An arginine on a helix, with a lysine beside it and a hydrophobic patch nearby, marks this site on a DUF86 domain-containing protein from Alphaproteobacteria. The binder is an antibody Fv, numbered sequentially along each chain. Every structure and change in binding here is predicted, not measured.

Target: MTRSKREPGDYLNDILENAVTLKSFVQGLSFDDFSADMKTQYAVARALEIIGEATKRIPEDIRNSNPHIPWRKMAGMRDVLTHEYEGVSASILYHTATNEIDQIIEPLRAVVAALDQSD

Starting design: VH: EVQLVESGPALVKPTQTLTLTCSFSGFSLSTSNVAVSWIRQPPGKALEWLALIWIVSGGSYITYSSSLKTRLTISKDTSKSQVVLTMTNMDPVDTATYYCARELNGLLSANDGFGLWGRGTLVTVSS VL: QPVLTQPPSASGTPGQRVTISCSGSSSNIGSYLVSWYQQVPGTAPKLLIYGNTNRASGVPDRFSGSKSATSASLAISGLQSEDEADYYCAAEVYRGDYEEVFGGGTKLTVL

Co-folded model of the target and the binder:
């Protein structure tokens, strides 16, 4: 069975998969370890950019129904992370990956579950 | 101490372009994660949000009030620690105190509201 | 016309509890987080409440926010003379992109 187009649930799952993945990239790393690891910094930044790109494809009514999720910041993530050659501060990336990413994972799972029930 | 200070002309003629600057002290835009909005208030009237620029280590994301979008441009000057608002085709109804305000948030935290405001600058639009 | 509706005035006596309402719609308060600002005449606004119920740093416990359906409320208990000010609610809205909308404001008089 093949599907000819992507559904909002597909983009939400892309966001979730990248959130879980970037969390795994920093598991067990201290900030000093992360700051010295340019490869992992790039991987975290890229996962956040993908989250941003996928968020831009989430329909407005889904965003409006879930105001506790930081949709503005998620949708703007690619824009703020890729516009400058100097790169993003390692402290900002580390804080996001170790402290903030968990706050969106379970709320996003709930949105996906709600869509599965209605679709 | 972190401060925001608005500057710009006190008097603008109708049809002219207004340029306002929000200057920061106490932090660097090149290493910061900040969102800055412009908000205006006509004398004796309500606050009206105009535009936002979200700056992360020199990258940025911009949004505008949909009703004023065609007249507004917001930009940053990282080397001067400034945010600039340009508003075209000024009219007497645009007479207001213009504020810049800062929101401090992580990359994925919910919006905290505008926790830090400049003192405001009055712009009068008159012939 | 502001999208969010507040009573233009409110009053109370020292020690009383006053509430200020903010009425919106499903597209703003019903869907998004609410913040509250205090503005003493001649000064810039100050953040009181964000995220519906969270007090900003330095705001006394007697200020509280709440939200129900498409309305939000700011409550001030133990009213003091220095609470005399204008109060604004604000909410995020998405109309193709992020926007912020403010209520029309409420002038609180302490009698």

Q: Do heavy-chain L107D and L108F, in CDR-H3, favour binding or disfavour it?

A: They are predicted to disfavour it. Aspartate gives up leucine's packing on target M77, I92 and T96 and brings a like charge near E100. Phenylalanine reaches target K73, M74 and I104 but leaves T96 and I101. Repulsion may contribute, though this pair cannot apportion blame.

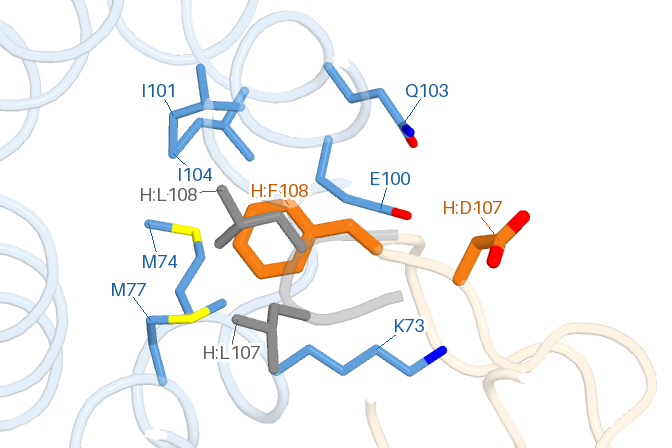
Heavy-chain L107D and L108F near target M77 and E100, with old side chains gray, new ones orange and target residues blue. Throughout, dashed lines are the polar contacts of just the one model drawn; a bond that most other predictions lack is treated as absent in the text.

Q: Which way does heavy-chain A35T, in CDR-H1, move binding?

A: Upward, in the prediction. Alanine has no steady contact, and threonine only grazes target R72, which hardly explains the gain. T35 is carried forward.

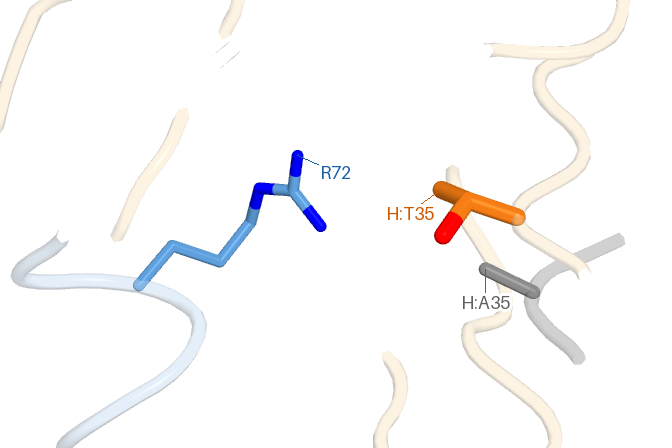
Heavy-chain A35T beside target R72.

Q: Will the target be bound less tightly after light-chain E92G and G96A, in CDR-L3?

A: Yes, much less tightly by prediction, and the complex cannot be placed reliably. Beforehand, light-chain E92 has no steady contact, while G96 hydrogen-bonds through its backbone to target E60. Removing one glycine and adding another may disturb the loop's shape.

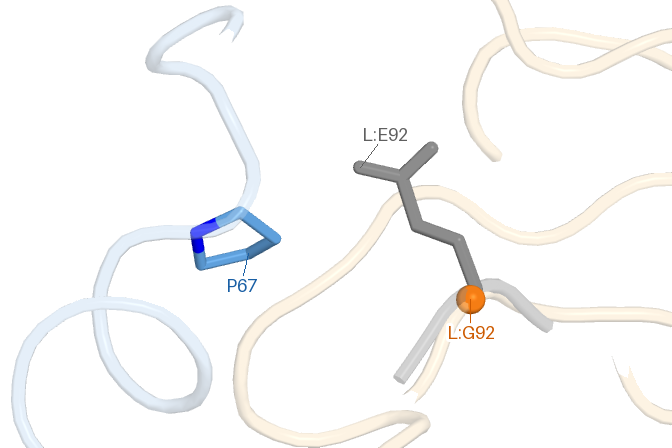
Light-chain E92G near target P67, with the variant laid onto the earlier design's pose.

Q: After heavy-chain S57D and light-chain L33Q, is the target bound more or less avidly?

A: Far less avidly, the prediction suggests. In CDR-H2, serine brushes target H83, S89 and I92, whereas aspartate hydrogen-bonds to the S89 backbone. In CDR-L1, glutamine loses leucine's faint contact with target P67 and H68. One hydrogen bond may not repay the cost of drawing a charge out of water, but either substitution could be responsible.

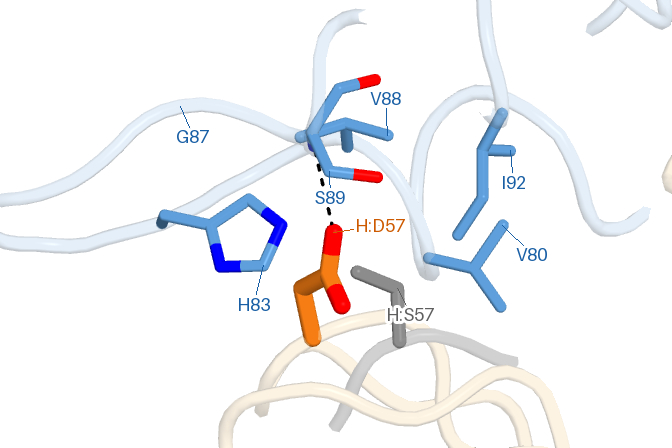
Heavy-chain S57D among target H83, S89 and I92.

Q: Where does heavy-chain L108F alone land relative to the best design so far?

A: Below it in predicted binding. Leucine packs against target M74, M77, T96, E100 and I101. Phenylalanine keeps these and adds L48, P70 and I104, so the ring may crowd a pocket that leucine already fits.

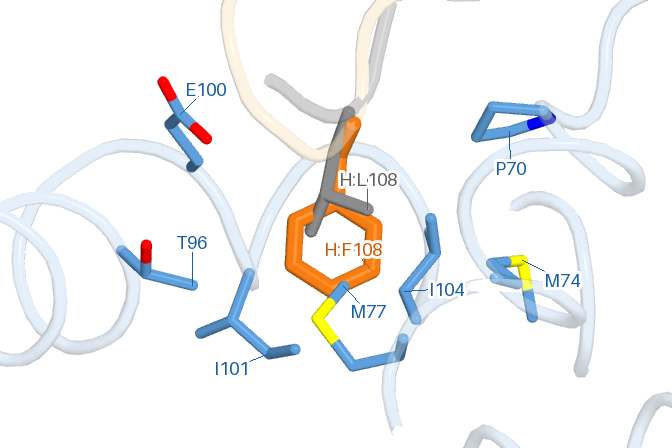
Heavy-chain L108F among target M74, M77, I101 and I104.

Q: Is the candidate with heavy-chain L107I and light-chain L33I an improvement?

A: Yes, a predicted improvement. Heavy-chain 107 goes from glancing contacts to packing on target I92, with a backbone hydrogen bond to E100. Light-chain 33 now rests firmly against target P67 and H68. Branching nearer the backbone may seat these side chains better. Both are kept, and neither can claim the credit alone.

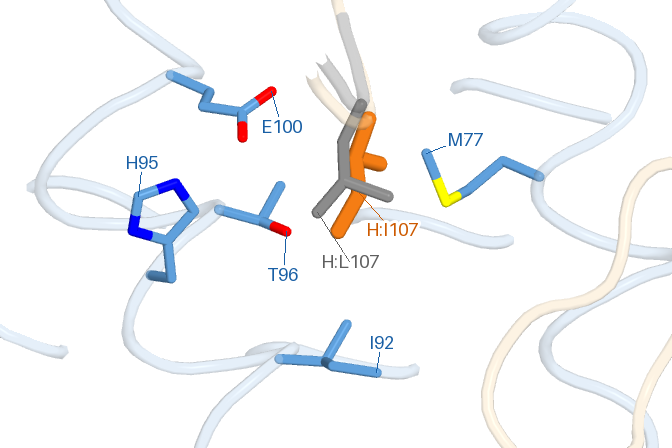
Heavy-chain L107I near target I92 and E100.

Q: Do heavy-chain I107F and light-chain I33Y help binding or hinder it?

A: They are expected to hinder it greatly. Phenylalanine adds target M77 and T96 to the I92 contact, and tyrosine still lies against P67 and H68. The contacts reveal no defect, though at least one ring may be too bulky.

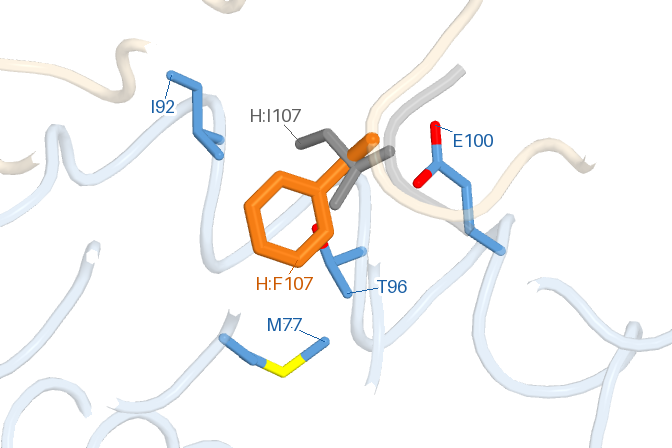
Heavy-chain I107F among target M77, I92 and T96.

Q: In which direction does light-chain Y98V, in CDR-L3, shift binding?

A: Sharply downward, as modelled. Both side chains touch target R72, but an aromatic face can make a cation–π interaction with arginine and valine cannot, which may explain the loss.

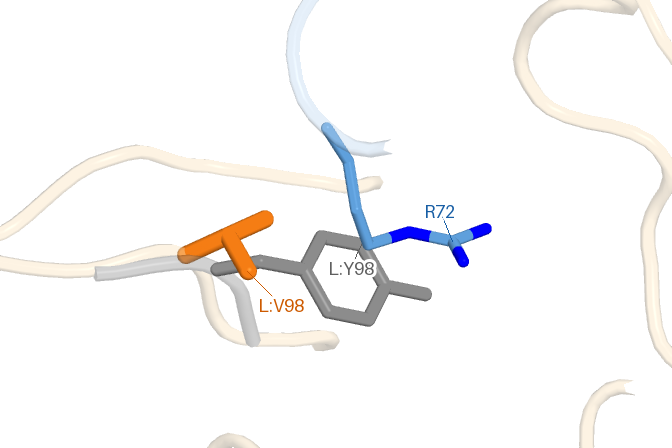
Light-chain Y98V beside target R72.

Q: Does heavy-chain G106W, in CDR-H3, loosen the hold on the target?

A: Yes, the computed hold is much looser. The backbone hydrogen bond to target K73 survives and tryptophan reaches H95 and E100, but heavy-chain L108 slips off target M77. The loop may need glycine's small size or flexibility.

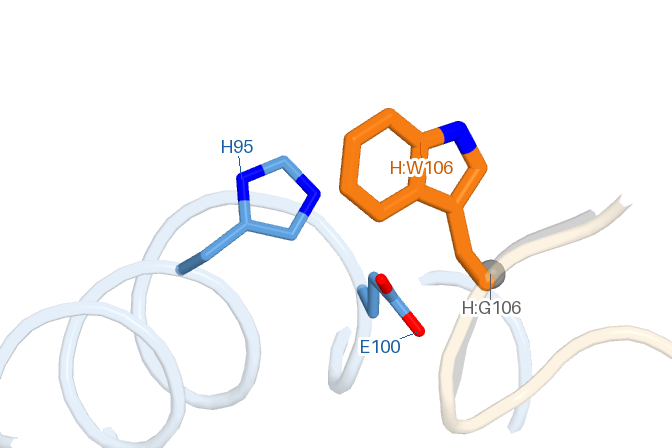
Heavy-chain G106W near target H95 and E100.

Q: With heavy-chain T35P and light-chain E92L, is binding more or less avid?

A: Less avid, by prediction. Proline presses on target K73, which threonine only skims. Light-chain E92 by now forms a salt bridge with target R72, and leucine keeps only the packing. The lost charge pair may matter, as may proline's constraint on the backbone.

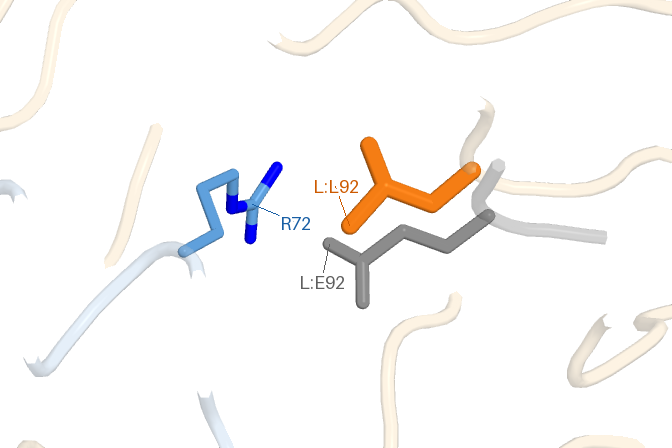
Light-chain E92L beside target R72.

Q: Where do heavy-chain S60A and E103D place against the best design so far?

A: Below it in predicted binding. In CDR-H2, alanine grazes target D79 and V80 just as serine does. In CDR-H3, glutamate bridges both target R72 and K73, while the shorter aspartate reaches only R72. Lost reach is the likelier cause, even though heavy-chain D112 gains a salt bridge to target R72.

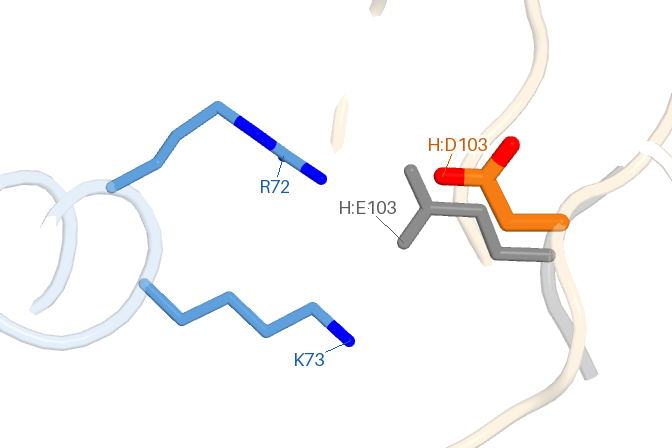
Heavy-chain E103D beside target R72 and K73.

Q: Does the candidate with heavy-chain Y61A and light-chain V93F improve on the best design so far?

A: Yes, it is predicted to bind better. In CDR-H2, alanine keeps tyrosine's contact with target G76 but releases D79. In CDR-L3, phenylalanine reaches target N64, where valine has no steady contact. Light-chain Y94 gains packing on target W71 and a hydrogen bond to the R72 backbone, while light-chain E92 loses its salt bridge. The loop may be settling into a better fit, and both substitutions go forward with the credit undivided.

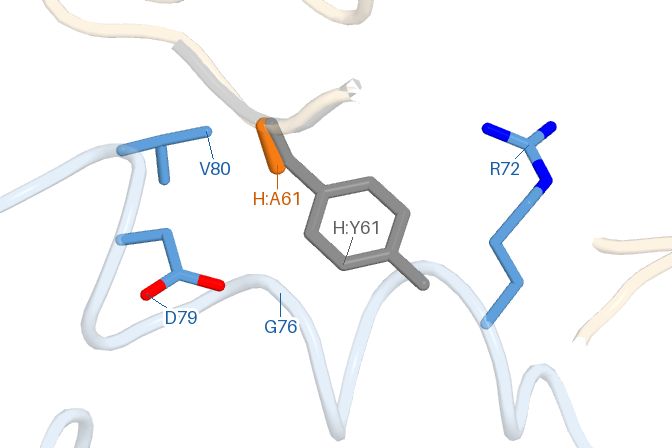
Heavy-chain Y61A near target G76 and D79.

Q: Do heavy-chain T35Q and G59L favour or disfavour binding?

A: The prediction strongly disfavours them. Glutamine turns faint contacts into a hydrogen bond with target R72 and packing on K73. In CDR-H2, leucine spreads over target V80, L81, H83, E84 and G87, where glycine only brushes V80 and H83. Heavy-chain I107, however, leaves target I92, so the added bulk may displace the binder.

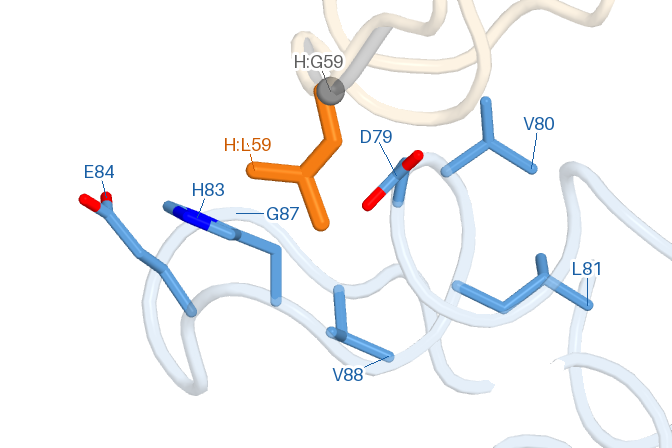
Heavy-chain G59L among target V80, H83 and E84.

Q: Which way does binding go with heavy-chain L52F and light-chain I33P?

A: Steeply downward, as computed. In CDR-H2, phenylalanine lies against target R72 as leucine does. Proline loses isoleucine's contact with target H68 and scarcely meets P67, and heavy-chain L108 comes away from target M74 and M77. Weakened hydrophobic packing is a plausible cause.

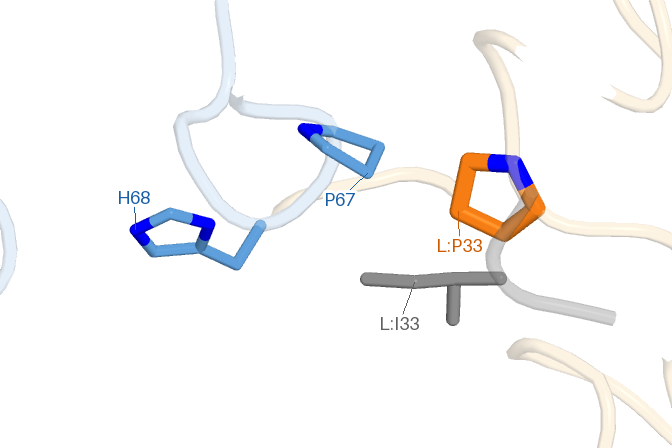
Light-chain I33P near target P67 and H68.

The best design overall carries heavy-chain A35T, Y61A and L107I with light-chain L33I and V93F. It has a confidently modelled interface and is predicted to bind far better than the start.

Final design: VH: EVQLVESGPALVKPTQTLTLTCSFSGFSLSTSNVTVSWIRQPPGKALEWLALIWIVSGGSAITYSSSLKTRLTISKDTSKSQVVLTMTNMDPVDTATYYCARELNGILSANDGFGLWGRGTLVTVSS VL: QPVLTQPPSASGTPGQRVTISCSGSSSNIGSYIVSWYQQVPGTAPKLLIYGNTNRASGVPDRFSGSKSATSASLAISGLQSEDEADYYCAAEFYRGDYEEVFGGGTKLTVL

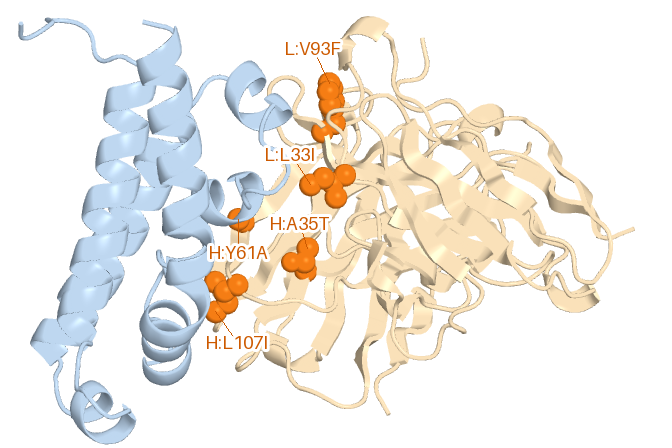
The final complex, with the target pale blue, the binder pale orange and side chains that differ from the start as orange spheres.

For this target, the predictions favour aliphatic side chains at heavy-chain 107 and 108, against target I92 and the M74, M77 and I101 pocket, and at light-chain 33, against target P67 and H68. Around target R72 and K73, they favour a long acid at heavy-chain 103, threonine at heavy-chain 35 and an aromatic ring at light-chain 98. Heavy-chain W54 and V56 cover target V80, while light-chain F93 and Y94 cover target N64, though none is tested alone.

The predictions argue against bulk at heavy-chain 106 and 108 and, less certainly because those substitutions come in pairs, against an acid near target E100 or replacing the glycines at heavy-chain 59 and light-chain 96. Extra contacts alone are a poor guide to predicted binding.